Shaping a minibinder against EngB

The surface this binder covers is mostly helical, with exposed tyrosines set among acidic side chains and a short stretch of loop at one edge. It belongs to the probable GTP-binding protein EngB from Pseudothermotoga, and the binder is a helical miniprotein of 64 residues. Every structure and outcome here is computed, and none has been confirmed by experiment.

The target sequence is MLVGSARFLIAARSVEQFPQPLEGEVCFAGRSNVGKSTLLNILFNQKLAKVSKTPGKTRTINFYLVNERYYFVDLPGYGYAAVSKAERQQWKKLIENYFSLRKDEIKLSVLLVDSRLTAQESDKIFVEYCEYYGLNLLIVLSKTDKLSEAQLKKVVQYFSDEFGSEVIPYSALTRRGVKEIVNRLAQALE

The starting binder is MTEEEREMLHALKKAFRARRHARVQLGKNDPAVDADLAATIAEARRRGFTEAEIENFRKRYGKV

The two are predicted to dock like this:
Amino acid sequence: MLVGSARFLIAARSVEQFPQPLEGEVCFAGRSNVGKSTLLNILFNQKLAKVSKTPGKTRTINFYLVNERYYFVDLPGYGYAAVSKAERQQWKKLIENYFSLRKDEIKLSVLLVDSRLTAQESDKIFVEYCEYYGLNLLIVLSKTDKLSEAQLKKVVQYFSDEFGSEVIPYSALTRRGVKEIVNRLAQALE
Amino acid sequence: MTEEEREMLHALKKAFRARRHARVQLGKNDPAVDADLAATIAEARRRGFTEAEIENFRKRYGKV
């Protein structure tokens, strides 16, 4: 799918700020600094998503209106060392509220994970929410340019087995996987 | 999601993966694995998991 138009719509801090559903949405999750904003900007073919965020104070779900028909939904990053216990609980509550209210509108959940790490606890928790709400999941392995082909094959198998999910290796640097991700997104929204 | 719900999700995942492994990788029906899956599903029902929620685990981890 080619994004014909995209614009920022709202940074929602609570369920009252969620926009009315449209024809479907895709959400994007991952640890802070995994490359989620960079991927979104590649998909938008413009710099709409902020690549770096100041730590801490604001946890929002950012809705982008795509082709006037869909949302791409940028979930707040997690695993952030400066975040208090209370802020982690608020993050979990916001994500749970989003999933519970929008499960019928979410056509695909995309989880970015760093290809050089094993499954992190926060990634496992996100996948558990997807399991609980019956959401389709795509794992996007970031930073794959740092791995040999043999290493990459093993990491793909590892995450496929661990999360029971389709896995696409991706690199912002080499553009590996971008076409595959676009095709999968188009398929989910069809 | 509570810790008890999370433990139930882990149990469902493990049980479905074990049956898939027996059927797909080892090529056999294992009555002990089948019984464990049935007991795990029964416990999920007792804890309030719906049939649709349980089916999501079969699709994700247990497809043969």
């Amino acid at each position: 799918m080619l994004v014909g138009s995209a614009r920022f719509l709202i940074a929602a801090r609570s369920v009252e700020q969620f926009p009315q559903p449209l024809e479907g949405e895709v959400c994007f999750a991952g640890r802070s600094n995994v490359g989620k904003s960079t991927l979104l900007n590649i998909l938008f073919n413009q710099k709409l998503a902020k690549v770096s965020k100041t730590p801490g104070k604001t946890r929002t779900i950012n809705f982008y209106l795509v082709n006037e028909r869909y949302y791409f939904v940028d979930l707040p990053g997690y695993g952030y060392a400066a975040v208090s216990k209370a802020e982690r609980q608020q993050w979990k509550k916001l994500i749970e509220n989003y999933f519970s209210l929008r499960k019928d509108e979410i056509k695909l959940s995309v989880l970015l994970v760093d290809s050089r790490l094993t499954a992190q606890e926060s990634d496992k928790i996100f996948v558990e929410y997807c399991e609980y709400y019956g959401l389709n999941l795509l794992i996007v392995l970031s930073k794959t340019d740092k791995l040999s082909e043999a290493q990459l094959k093993k990491v793909v198998q590892y995450f496929s087995d661990e999360f029971g999910s389709e896995v696409i290796p991706y690199s912002a640097l080499t553009r590996r996987g971008v076409k595959e991700i676009v095709n999968r997104l188009a398929q989910a929204l069809e | 999601m509570t810790e008890e719900e999370r433990e139930m999700l882990h149990a469902l995942k493990k049980a479905f993966r074990a049956r898939r492994h027996a059927r797909v990788q080892l090529g056999k029906n294992d009555p002990a694995v089948d019984a464990d899956l049935a007991a795990t599903i029964a416990e999920a029902r007792r804890r309030g998991f719906t049939e649709a929620e349980i089916e999501n685990f079969r699709k994700r981890y247990g497809k043969v």

In the starting model, the binder's first helix lies against target residues E121, E128, Y132 and E162, while its third helix meets E131, F163 and G164. Each round mutates the best design so far, which we call the baseline, and is judged against it.

Does F57Y compromise binding? The binder's F57, on the third helix, rests against the target's E131. Yes, predicted binding is weaker, and the baseline stays. The variant has no reliable docked position, so we can only guess that the added hydroxyl is hard to accommodate here.

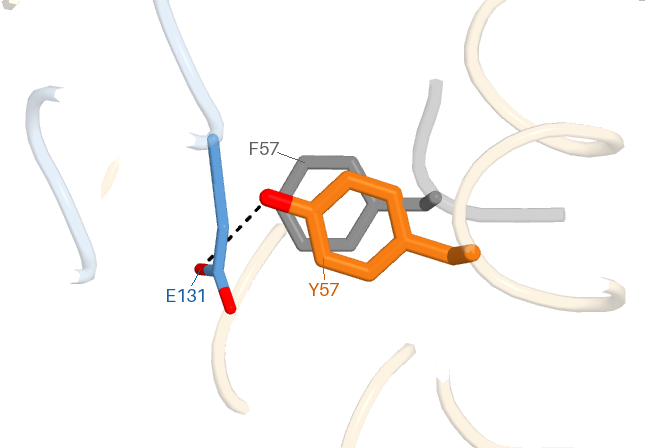
F57Y beside the target's E131, with the old side chain in gray, the new one in orange and target residues in blue. In every panel, a dashed line is a polar contact in that particular model; a bond that most other predictions lack is treated as absent in the text.

Would a colleague be right to expect poorer binding from H10R? H10, on the binder's first helix, hydrogen bonds to the target's E128. No, the variant is predicted to bind more strongly, and H10R joins the baseline. The arginine only grazes E128, but the binder's R17 gains a salt bridge to the target's E162. Extra positive charge may suit this acidic surface, even without a close pairing.

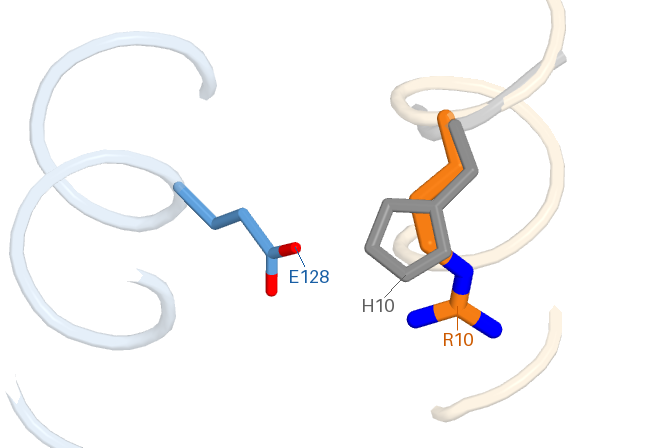
H10R with the target's E128.

How should we characterise E5R? E5, early in the first helix, lies against the target's Y132 and hydrogen bonds to it. The predicted effect is strongly unfavourable, so we keep the glutamate. No dependable pose emerges. Arginine cannot accept a hydrogen bond as a carboxylate does, which may matter more here than the target's overall acidity.

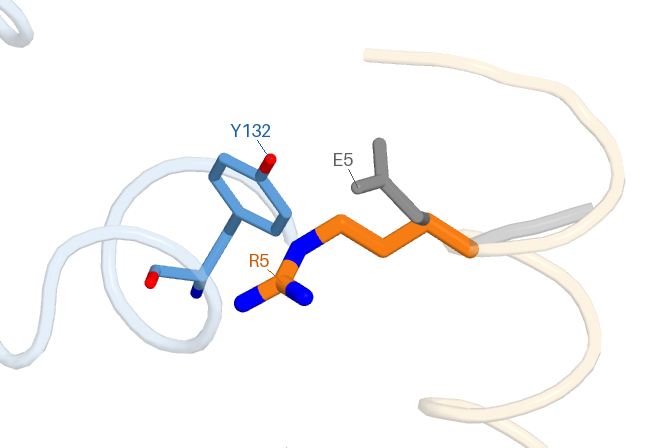
E5R near the target's Y132, with the variant laid onto the earlier design's pose.

What does R10K+F57V do to recognition of the target? The binder's R10 brushes the target's E128, and F57 leans on E131. Recognition suffers in the prediction, and neither mutation is kept. The binder's placement becomes uncertain. Lysine keeps the charge but loses arginine's broad tip, and valine has less reach than phenylalanine, so either could be responsible.

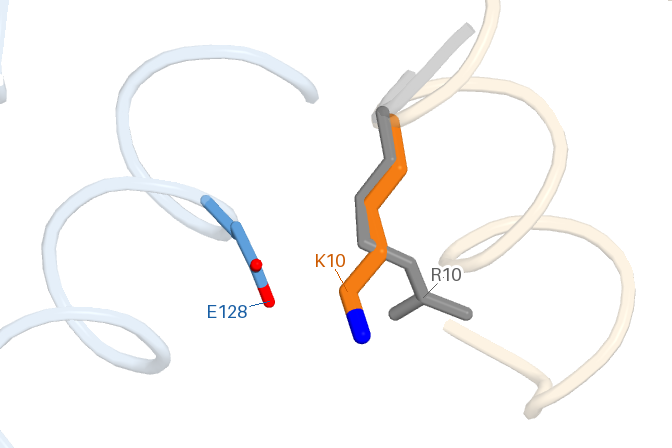
R10K, from R10K+F57V, with the target's E128.

Is binding compromised by K13G? K13, on the first helix, makes a salt bridge with the target's E162 and a hydrogen bond to its backbone. Yes, modelled binding falls sharply, and K13 stays. There is no trustworthy pose to inspect, but glycine has no side chain to make those contacts and probably loosens the helix too.

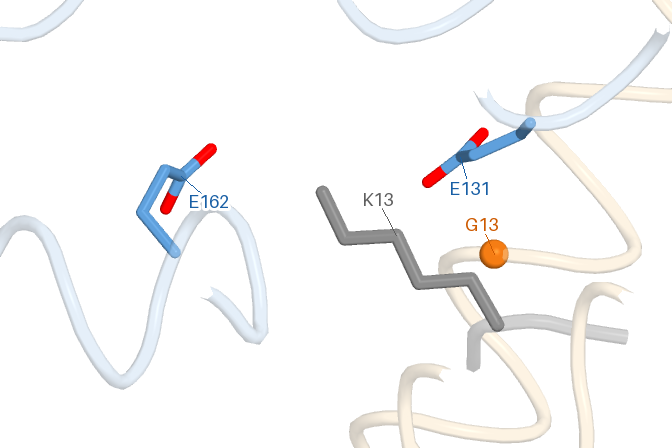
K13G with the target's E131 and E162.

Is it true that L9N binds more poorly than the baseline? The binder's L9 nestles against the target's E128 and Y132 from the first helix. Yes, it is predicted to bind far more poorly and is dropped. The model cannot place it with confidence. A small polar amide is probably a poor substitute for leucine against an aromatic ring.

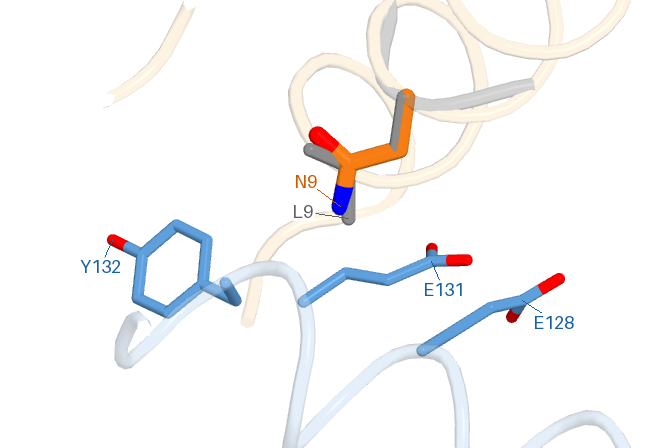
L9N laid onto the earlier design's pose, with the target's E128, E131 and Y132.

What is the effect of E5W? The binder's E5 still provides both packing and a hydrogen bond at the target's Y132. The computed effect is unfavourable, and the baseline holds. Tryptophan does sit against Y132, but the hydrogen bond is gone and the binder's L9 loses its contact with that tyrosine. The bulky ring seems to displace a useful neighbour.

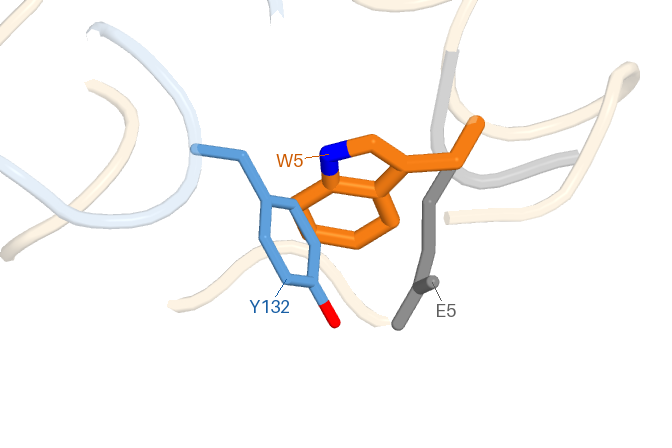
E5W with the target's Y132.

How well does the binder recognise EngB with Y61L? Y61, on the third helix, contacts the target's E131, F163 and G164, and hydrogen bonds to E131 and the F163 backbone. Predicted recognition is much poorer, so the tyrosine remains. No convincing pose is found. Leucine has neither the ring nor the hydroxyl, and this site likely uses both.

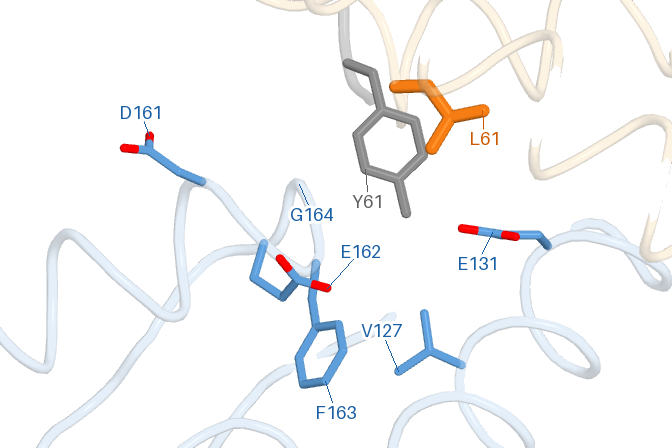
Y61L laid onto the earlier design's pose, with the target's V127, E131 and D161 through G164.

Does L9Y+Y61L compromise binding? The binder's L9 touches the target's E128 and Y132, while Y61 spans E131, F163 and G164. Yes, predicted binding drops steeply, and the pair is discarded. The pose is again unresolved. Y61L was very costly alone, so we learn only that L9Y does not rescue it.

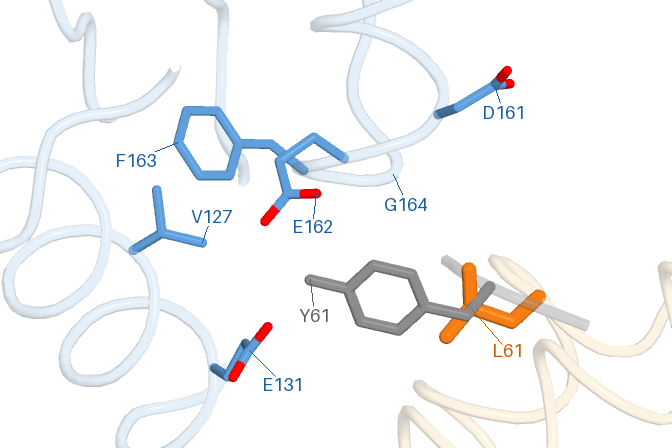
Y61L, from L9Y+Y61L, laid onto the earlier design's pose among the target's V127, E131 and D161 through G164.

Should we expect weaker binding from E53H? E53, on the binder's third helix, has no consistent contact with the target. No, predicted binding is much stronger, and E53H enters the baseline. The histidine settles against the target's Y132 and hydrogen bonds to its backbone. Elsewhere, the binder's F49 now meets Y132 and R6 meets the target's I125. The gain plausibly comes from enclosing the tyrosine more fully while removing a negative charge near an acidic surface.

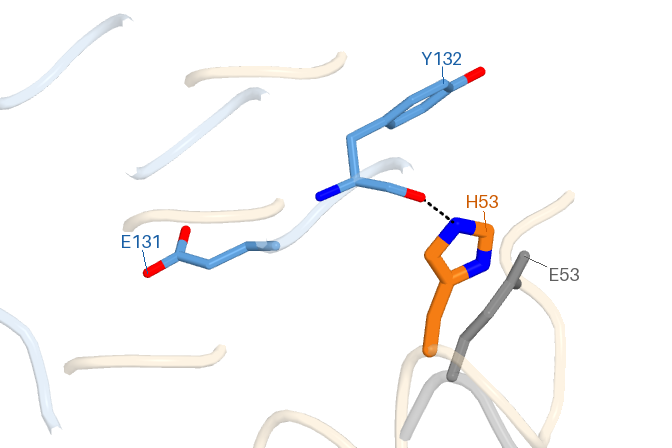
E53H with the target's E131 and Y132.

How does R17M+R60S affect binding? The binder's R17, on the first helix, now only skims the target's D161 and E162. R60, on the third, lies against E131 and G164 and hydrogen bonds to the L135 backbone. The predicted effect is favourable, and both mutations carry forward. M17 makes glancing contact with D161, while S60 touches G164 and hydrogen bonds to its backbone. The binder's R10 comes to rest on E128, and R6 loses I125. A small serine may fit the target's loop better, but neither mutation can be credited separately.

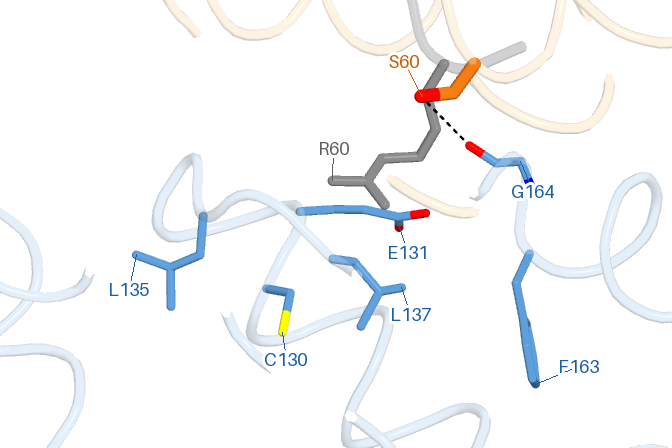
R60S, from R17M+R60S, with the target's C130, E131, L135, L137, F163 and G164.

What happens to recognition with R20H+F57L? The binder's R20, on the first helix, forms a salt bridge with the target's D161, and F57 sits on E131. Modelled recognition suffers badly, and the baseline is unchanged. L57 still reaches E131, but H20 makes no lasting contact. The lost salt bridge is a likely cause, although the leucine may share the blame.

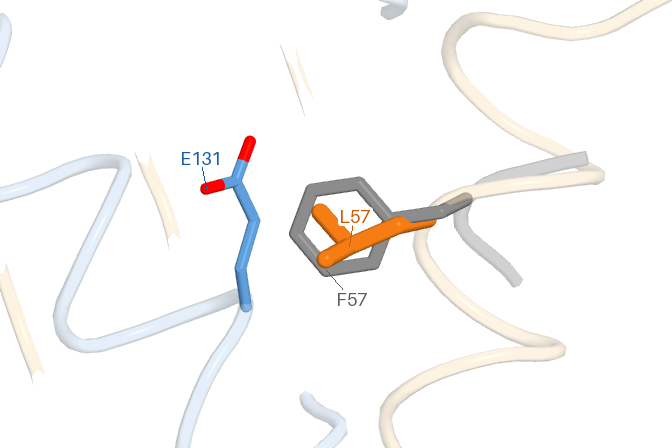
F57L, from R20H+F57L, with the target's E131.

Does E5R compromise binding on this baseline? The mutation replaces the binder glutamate that hydrogen bonds to the target's Y132, a residue now also met by F49 and H53. Yes, predicted binding is far weaker, and E5 stays. The pose is unreliable, suggesting that the added contacts cannot stand in for the glutamate.

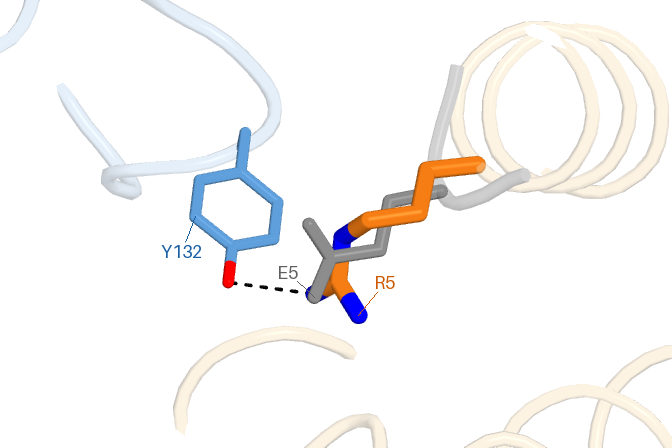
E5R beside the target's Y132.

Is our colleague right that F49S binds more poorly? F49, in the loop before the binder's third helix, presses against the target's Y132. Yes, computed binding is much poorer, and F49 is retained. The variant finds no clear pose. Serine probably leaves a gap beside the tyrosine, and it may also weaken the binder's own packing.

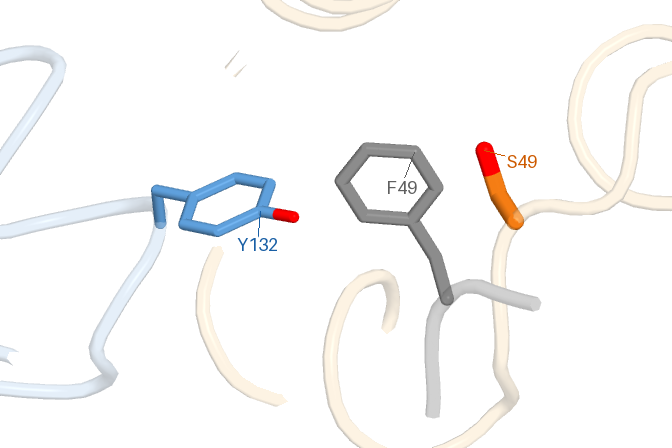
F49S with the target's Y132.

How would we describe the effect of F57H? The binder's F57 still lies against the target's E131. The effect is favourable: predicted binding improves, and F57H joins the baseline. Histidine keeps the contact with E131, and the binder's R6 gains packing against E128. A compact polar ring may suit the neighbouring glutamate better than phenylalanine or the larger tyrosine, though no new hydrogen bond appears to explain it.

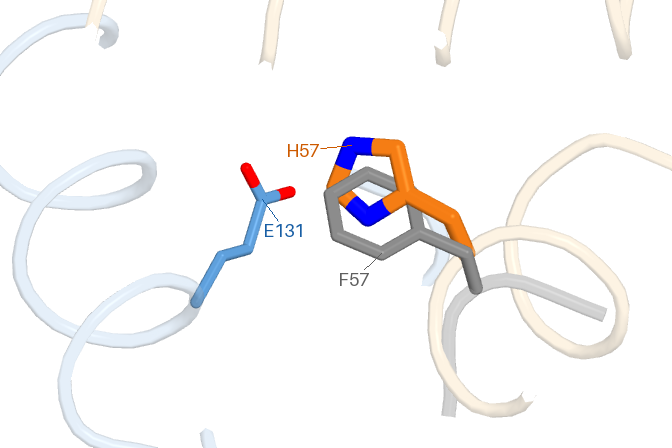
F57H with the target's E131.

How does E5R affect recognition with H57 in place? The binder's E5 continues to touch and hydrogen bond to the target's Y132. Predicted recognition suffers greatly, and the mutation is rejected. Once more the binder cannot be placed reliably. The same result on different baselines points to a local preference at this position.

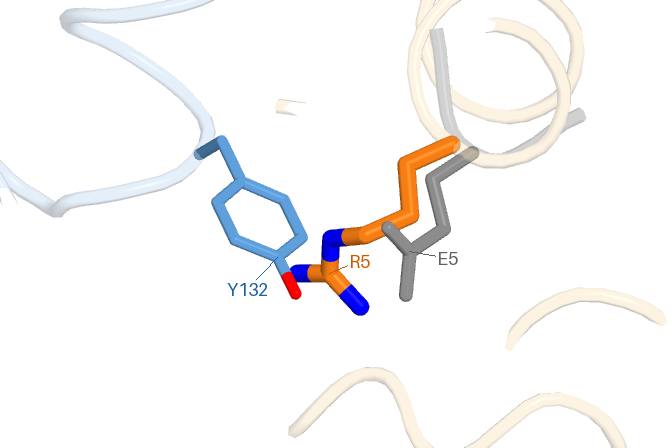
E5R laid onto the earlier design's pose, next to the target's Y132.

The best design overall carries H10R+R17M+E53H+F57H+R60S. It is predicted to bind far better than the starting binder, with a confidently modelled interface.

Its sequence is MTEEEREMLRALKKAFMARRHARVQLGKNDPAVDADLAATIAEARRRGFTEAHIENHRKSYGKV

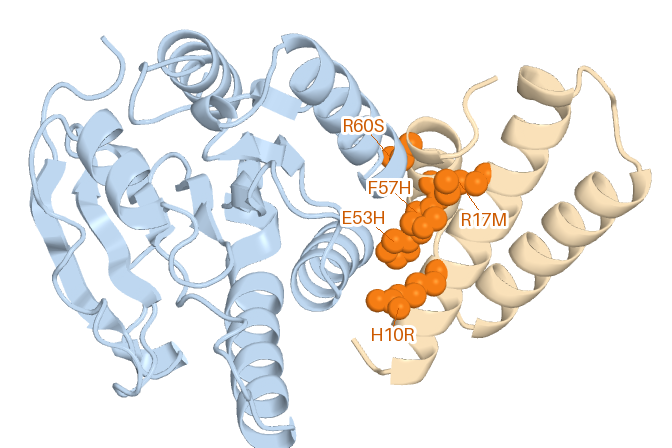
The whole final complex, with the target in pale blue, the binder in pale orange and the side chains that differ from the start as orange spheres.

So what does this target want? The predictions favour surrounding its Y132 with binder side chains: glutamate at 5 for a hydrogen bond, leucine at 9 and phenylalanine at 49 for packing, and histidine at 53 for both. The binder's M1 also touches this patch.

Along the first helix, they favour positive charges placed opposite the target's acids. In the final model, the binder's R6 and R10 pair with E121 and E128, K13 with E162, and R20 with D161. On the third helix, they favour a compact histidine at 57 against the target's E131 and a tyrosine at 61 bridging E131 and the F163 backbone. Serine at 60 meets the target's G164, though it was only tested alongside M17.

The predictions argue against arginine or tryptophan at binder position 5, tyrosine at 57, small polar replacements for L9 or F49, and giving up the hydrogen bonding side chains of K13 or Y61. Even on this acidic surface, positive charge appears to help only where the local geometry suits it.